Scientist: The site on the ribonuclease P protein component of Bartonella quintana mixes exposed hydrophobic side chains with charged ones, so an antibody has to cover the former without stranding the latter away from water.

The target is: MHFMKRKHPCRIRKRADFLAVRTGEKRRGPLFLLEVKSREQTAGIKSPLVARVGFTVTRKNGNAVKRNRIKRRLREAVRVGLTDDIEAGTDYVIVAHSDALHAPFTFLISELSRRIKPKTKHQKRQQGNMNGI

The starting Fv is: VH: QVQLVQSGAEVKKPGSSVKVSCKASGYSFAKLPTSWVRQAPGQGLEYLGIIVPILDEINYNEKFKGRVTITADKSTSTAYMELSSLRSEDTAVYYCAREEGESRRDLKFSQVWGQGTMVTVSS VL: DVVMTQSPLSLPVTLGQPASISCRSSQSRVYSYASRFLYWFQQRPGQSPRRLIYEVSNRDSGVPDRFSGSGSGTDFTLKISRVEAEDVGVYYCMQMFRGLGTFGQGTKLEIK

Backbone model:
């Protein structure tokens, strides 16, 4: 059996990169806020750009032990949830909510996967209409 | 094919310990949670605990905390459940179950159960 | 800790008739989405349990569409629109809370 090769994103580590992604699209979920921004290609780049993923867990989400556990849960959920849905040349930042600490791990994976896929305008309108608000 | 194969039936004396194995195949064992559930004869299901190997994360039912130890060996794709200080009330079938496979919003999930391991505790 | 209460505990049903099983959680809304982690299982005589419904209302793969789940908050229901002979067994609800499941007592479905 041949294993499918998967793209592994690089880690966002620099503050400037986090700030740049903050200006991008916001995709809200119950466990996190996902920030998404496509990078512009530069002249001379000949290969597909690797996706990058960053993680933010602020001090309001608990002590250092809790924050590290949230961060580990998010990192591993991204690794497990890697699919063909991660776009080349795109930066993702996951801004955790405290609920990420205790959520079922499979739920965390499924919500990340769902949010990495872009939503269409029709999906947003249908959700609003179904709620009547 | 996804499978969970458990170790064979055991007969134990009160005060001893039992260790049940659950070998996974057909999926990335380390990436998904494995749950342990038991059922005493003629009774309902009772949750023992859950392990998420890639996180090194384990949650125990408080009723069994202190007597149950759940572990995983990622290199052999095997989860273990050990119950100590056995009592006759611990006589049950012990199941392992894998939580959902790859998560996609538009796909139906499935759960996989082992065949069960009968543990009999008798004097 | 969560306690899951099922009703009825014994459910004799005539073939082809509907059946309904209720499940009540002692915990409401510890998390904003906690009521979402409600599951239904079937155990046929002599078999391992099988999940039927995940996240309140979604059927697992291979589960017939005569099975449906509903509910919110603390009150949940499993319905079988037309009971068949193969539906004999014990049905359990289970709620996941902080990564740990809690089962109801079970409902034994029998053909009368």
């Amino acid at each position: 059996m041949h294993f499918m090769k998967r793209k592994h994103p690089c880690r966002i580590r620099k503050r400037a990169d986090f700030l740049a992604v903050r200006t991008g699209e916001k995709r809200r979920g119950p466990l996190f806020l996902l920030e998404v921004k496509s990078r512009e290609q530069t002249a001379g780049i000949k290969s597909p750009l690797v996706a990058r993923v960053g993680f933010t867990v602020t001090r309001k989400n608990g002590n250092a032990v809790k924050r590290n556990r949230i961060k580990r849960r998010l990192r591993e959920a991204v690794r497990v949830g890697l699919t063909d849905d991660i776009e080349a040349g795109t930066d993702y930042v996951i801004v955790a909510h405290s609920d990420a600490l205790h959520a079922p791990f499979t739920f965390l994976i499924s919500e990340l996967s769902r949010r990495i896929k872009p939503k269409t305008k029709h999906q947003k309108r249908q959700q609003g209409n179904m709620n009547g608000i | 094919q996804v499978q969970l194969v458990q170790s064979g039936a055991e007969v134990k004396k009160p005060g001893s310990s039992v260790k049940v194995s659950c070998k996974a195949s057909g999926y990335s064992f380390a990436k998904l949670p494995t749950s342990w559930v038991r059922q005493a004869p003629g009774q309902g299901l009772e949750y023992l605990g859950i392990i998420v190997p890639i996180l090194d994360e384990i949650n125990y039912n408080e009723k069994f905390k202190g007597r149950v130890t759940i572990t995983a060996d990622k290199s052999t794709s095997t989860a273990y459940m050990e119950l100590s200080s056995l009592r006759s009330e611990d006589t049950a079938v012990y199941y392992c179950a894998r939580e959902e496979g790859e998560s996609r919003r538009d796909l139906k999930f499935s759960q996989v159960w082992g065949q069960g391991t009968m543990v009999t505790v008798s004097s | 800790d969560v306690v899951m209460t099922q009703s009825p505990l014994s459910l004799p049903v005539t073939l082809g008739q509907p059946a309904s099983i209720s499940c009540r959680s002692s915990q409401s809304r510890v998390y904003s989405y906690a009521s979402r982690f409600l599951y239904w299982f079937q155990q046929r005589p002599g078999q391992s349990p099988r999940r039927l419904i995940y996240e309140v209302s979604n059927r697992d793969s291979g589960v017939p569409d005569r099975f449906s789940g509903s509910g919110s908050g603390t009150d949940f229901t499993l319905k079988i629109s037309r009971v068949e002979a193969e539906d004999v067994g014990v049905y359990y609800c289970m709620q996941m809370f902080r990564g740990l499941g809690t089962f109801g007592q079970g409902t034994k479905l029998e053909i009368k």

Colleague: All the structures and effects here are computational predictions, judged at the interface, rather than measurements. I call antibody residues heavy or light, numbered sequentially along each chain. Each design is compared with the template, the best one so far.

Scientist: Does heavy Leu55 to Arg improve predicted binding?

Colleague: No, it makes it far worse. This CDR-H2 leucine lies against target Arg72, Arg73, Glu76 and Phe105, and its backbone hydrogen-bonds to Arg72. With arginine, no reliable pose emerges, plausibly because a hydrophobic contact gives way to a positive charge beside two others.

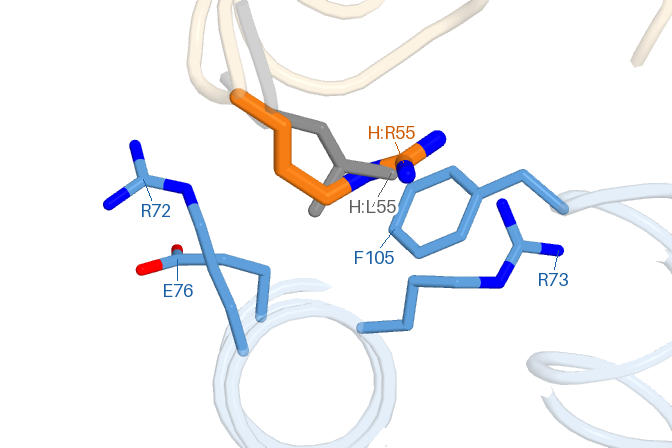
Heavy Leu55 (gray) to Arg (orange), laid onto the earlier pose, with target Arg72, Arg73, Glu76 and Phe105 in blue. The close-ups each come from a single predicted structure, whose polar contacts are dashed; the description keeps to bonds found in a majority of the models.

Scientist: Is heavy Ile54 to Asn bad news for binding?

Colleague: No, neither good nor bad, as modelled. In CDR-H2, isoleucine touches target Glu76 and Phe105, with a backbone hydrogen bond to Arg72. Asparagine keeps only Glu76 but hydrogen-bonds to it, and a shifted pose brings heavy Pro33 against target Phe105. The gains seem to offset the losses.

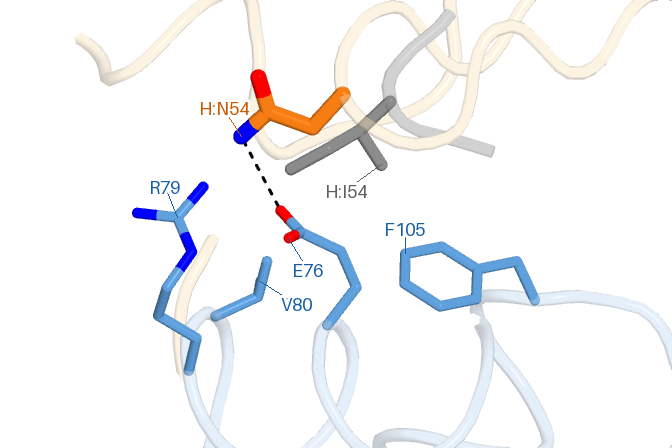
Heavy Ile54 to Asn, with target Glu76, Arg79, Val80 and Phe105.

Scientist: Tell me whether heavy Ile54 to Lys leaves binding better or worse than the template's.

Colleague: Much worse, by prediction. The antibody can no longer be placed with confidence. Since neutral asparagine is tolerated, lysine's charge or length is the likely trouble, even with target Glu76 nearby.

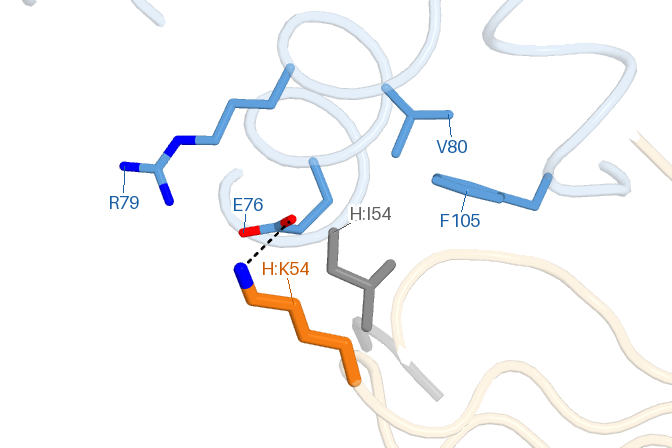
Heavy Ile54 to Lys, with target Glu76, Arg79, Val80 and Phe105.

Scientist: Does the heavy Glu102 to Val design represent an improvement?

Colleague: Yes, a predicted improvement, and it becomes the template. The CDR-H3 glutamate has no steady partner on the target, whereas valine rests on target Ile109. Covering that hydrophobic side chain probably helps.

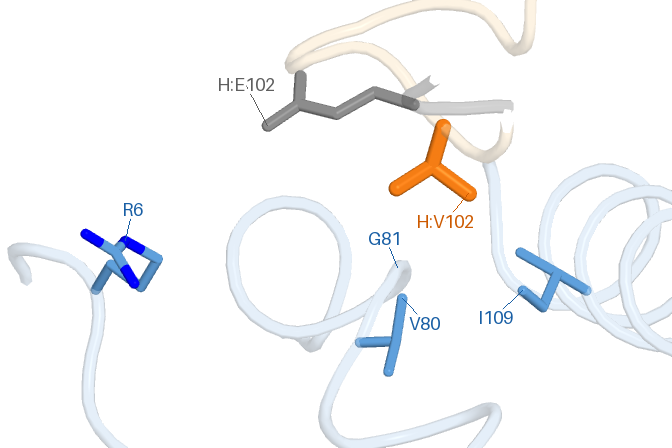
Heavy Glu102 to Val, with target Arg6, Val80, Gly81 and Ile109.

Scientist: Does heavy Ser103 to Arg improve binding?

Colleague: Yes, computed binding improves, and the mutation is carried forward. This CDR-H3 serine makes no lasting contact, while the longer arginine just brushes target Val80, Gly81 and Asp84. Attraction to the aspartate may contribute, but such faint contacts explain little.

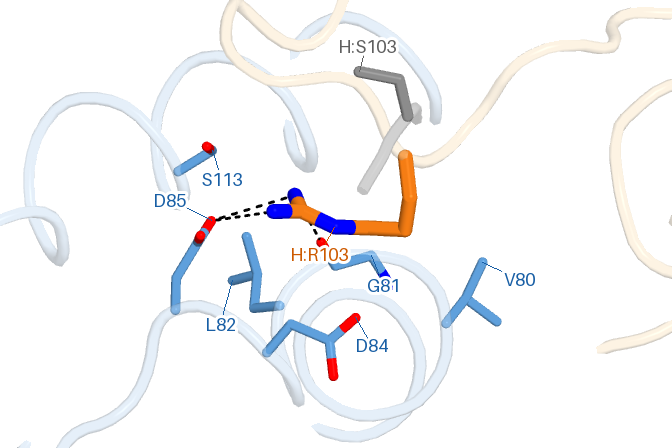
Heavy Ser103 to Arg, with target Val80, Gly81, Leu82, Asp84, Asp85 and Ser113.

Scientist: Is light Leu100 to Ile bad news?

Colleague: No, expected binding is about the same, so the template stays. The pose moves, but neither isomer engages the target consistently from this CDR-L3 position.

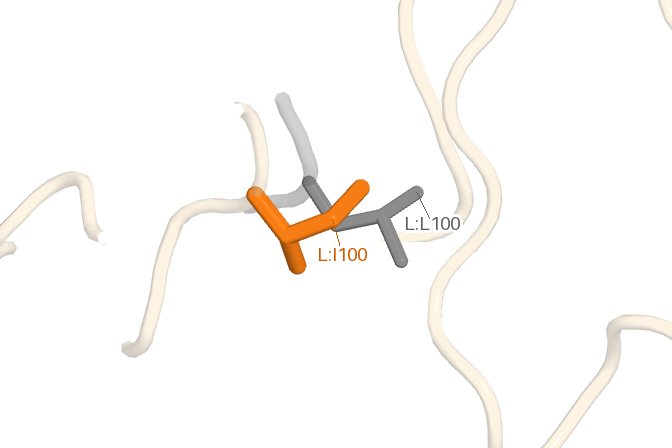
Light Leu100 to Ile, with no target residue near enough to draw.

Scientist: Tell me whether heavy Phe109 to Ser leaves binding better or worse.

Colleague: Worse, in the prediction. In the template, this CDR-H3 ring sits against target Thr106 and Ile109. Serine loses both contacts, presumably being too small and polar to replace it, and the pose shifts.

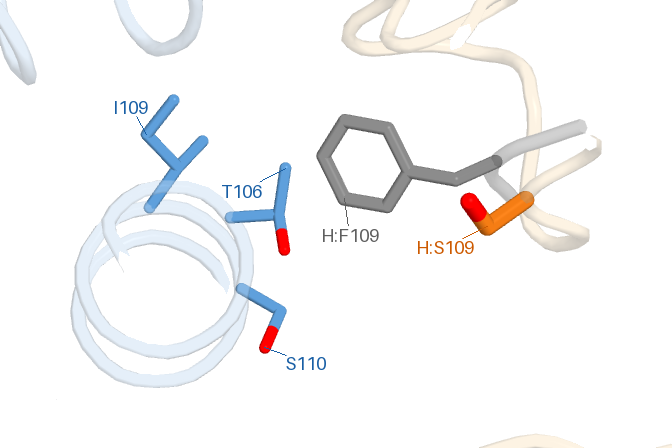
Heavy Phe109 to Ser, with target Thr106, Ile109 and Ser110.

Scientist: Is the heavy Phe109 to Tyr design an improvement?

Colleague: No, a predicted regression. Tyrosine also loses target Thr106 and Ile109, although the altered pose restores the backbone hydrogen bond from heavy Leu55 to target Arg72. A ring alone apparently isn't enough; the added hydroxyl may be hard to accommodate.

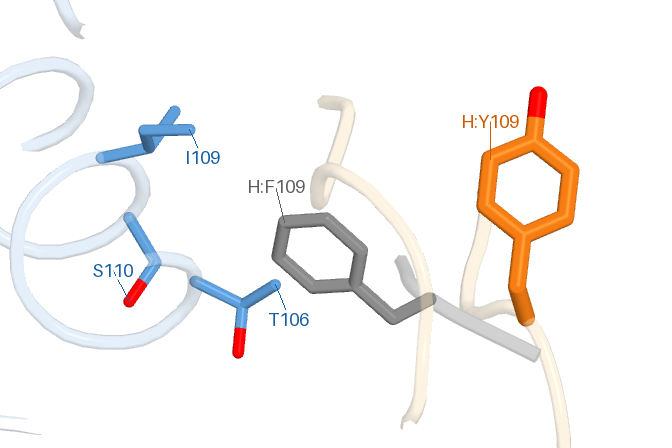
Heavy Phe109 to Tyr, with target Thr106, Ile109 and Ser110.

Scientist: Does light Glu55 to Tyr improve binding?

Colleague: No, it's modelled as roughly neutral, and glutamate stays. Both residues touch target Phe107 from CDR-L2. Tyrosine adds hydrogen bonds to that residue's backbone and to target Thr106, but these may merely replace bonds to water.

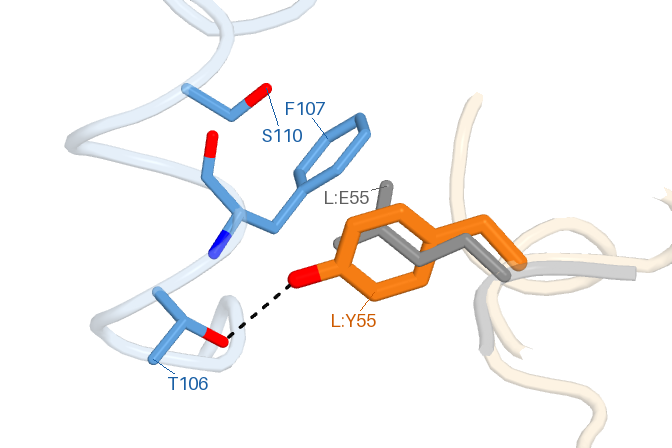
Light Glu55 to Tyr, with target Thr106, Phe107 and Ser110.

Scientist: I would like to ask whether light Arg98 to Thr is bad news.

Colleague: Yes, very bad news for predicted binding. The CDR-L3 arginine lies against target His102 and hydrogen-bonds to it, while the shorter threonine hardly reaches it. The antibody shifts, setting heavy Glu100 against target Thr106 and salt-bridging heavy Arg104 to target Asp85, but these gains apparently cannot compensate.

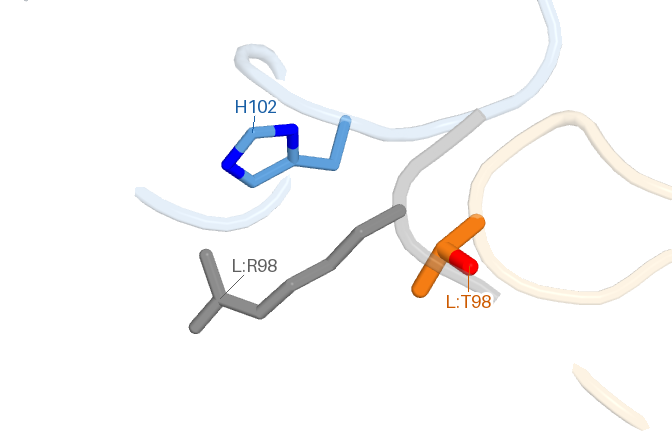
Light Arg98 to Thr, with target His102.

Scientist: Tell me whether light Phe37 to Leu leaves binding better or worse.

Colleague: Better, as computed, so this is the new template. The CDR-L1 phenylalanine contacts target Ala103, Pro104 and Phe107, and leucine keeps the latter two. As the pose adjusts, heavy Arg104 forms a salt bridge with target Asp84 and light Tyr33 meets target Pro104, though light Arg36 nears the like charge of target Arg114. The smaller hydrophobe may let the surrounding loops settle better.

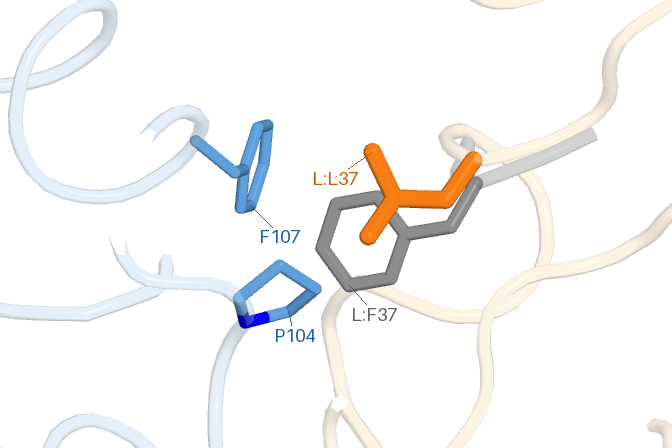
Light Phe37 to Leu, the old binder laid onto the new pose, with target Pro104 and Phe107.

Scientist: Does light Leu37 to Arg represent an improvement?

Colleague: No, a large predicted regression. Leucine covers target Pro104 and Phe107, whereas arginine yields no trustworthy pose. Burying a charge against that nonpolar pair is probably too costly.

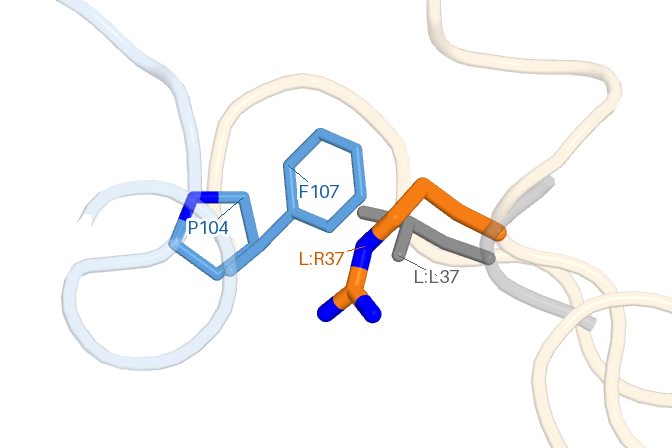
Light Leu37 to Arg, with target Pro104 and Phe107.

Scientist: Does heavy Leu32 to Tyr improve binding?

Colleague: No, it makes modelled binding worse. Neither residue holds a target contact from this CDR-H1 position, yet the pose changes and light Ser32 loses a hydrogen bond to target Asp99. The effect looks indirect, and local contacts don't explain it.

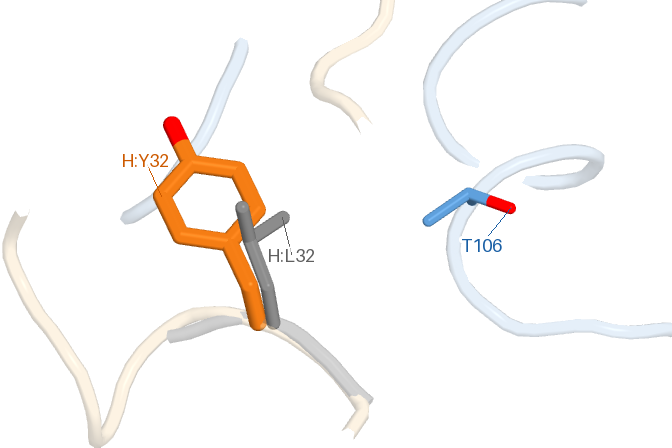
Heavy Leu32 to Tyr, with target Thr106.

Scientist: Is light Gly99 to Asn bad news?

Colleague: No, the prediction is neither good nor bad. The CDR-L3 glycine shares a backbone-to-backbone hydrogen bond with target His102. In a shifted pose, asparagine only grazes target His102, Pro104 and Phe105. It is unclear why losing that bond costs so little.

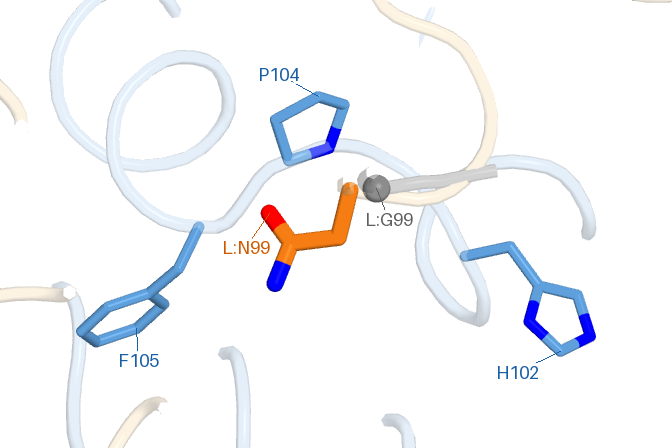
Light Gly99 to Asn, with target His102, Pro104 and Phe105.

Scientist: Tell me whether heavy Leu55 to Glu leaves binding better or worse.

Colleague: Far worse, by prediction. Leucine here nestles against target Arg73, Glu76 and Phe105, and glutamate gives no dependable pose. Both charges fail at this position, which suggests that nonpolar packing matters more than complementing the nearby arginines.

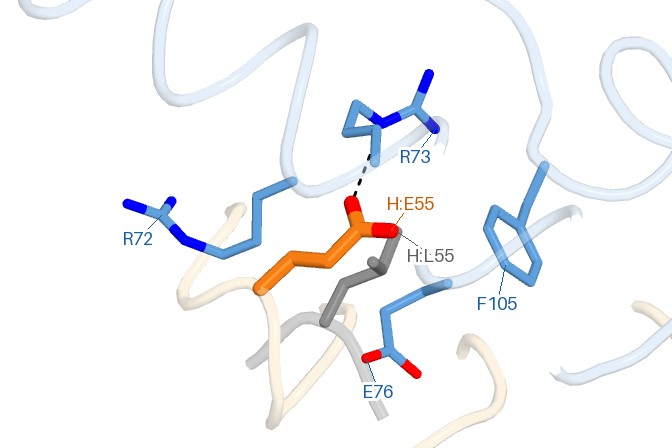
Heavy Leu55 to Glu, with target Arg72, Arg73, Glu76 and Phe105.

Scientist: Which design is best overall?

Colleague: The one combining heavy Glu102 to Val, heavy Ser103 to Arg and light Phe37 to Leu. It is predicted to bind far better than the start, with a confidently modelled interface.

Its sequence is: VH: QVQLVQSGAEVKKPGSSVKVSCKASGYSFAKLPTSWVRQAPGQGLEYLGIIVPILDEINYNEKFKGRVTITADKSTSTAYMELSSLRSEDTAVYYCAREEGVRRRDLKFSQVWGQGTMVTVSS VL: DVVMTQSPLSLPVTLGQPASISCRSSQSRVYSYASRLLYWFQQRPGQSPRRLIYEVSNRDSGVPDRFSGSGSGTDFTLKISRVEAEDVGVYYCMQMFRGLGTFGQGTKLEIK

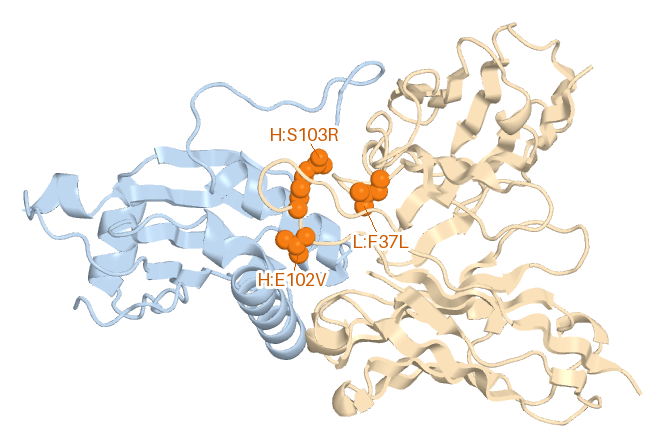
The final complex, with the target pale blue, the binder pale orange and side chains that differ from the start as orange spheres.

Scientist: What does this target want from a binder?

Colleague: The predictions favor modest hydrophobic side chains on its nonpolar patches: heavy Leu55 on target Phe105, heavy Val102 on target Ile109, and light Leu37 on target Pro104 and Phe107. They also favor light Arg98 against target His102 and arginine at heavy 103. Heavy Phe109 and heavy Leu32 fare better than their replacements, though neither is a steady contact in the final complex. Salt bridges accompany this packing, including heavy Glu57 with target Arg69 and Arg73, and heavy Arg104 with target Asp84, but no design isolates them.

Extra hydrogen bonds alone bring no predicted gain. Above all, the predictions favor avoiding either charge at heavy 55, lysine at heavy 54, arginine at light 37, and shortening light Arg98 to Thr.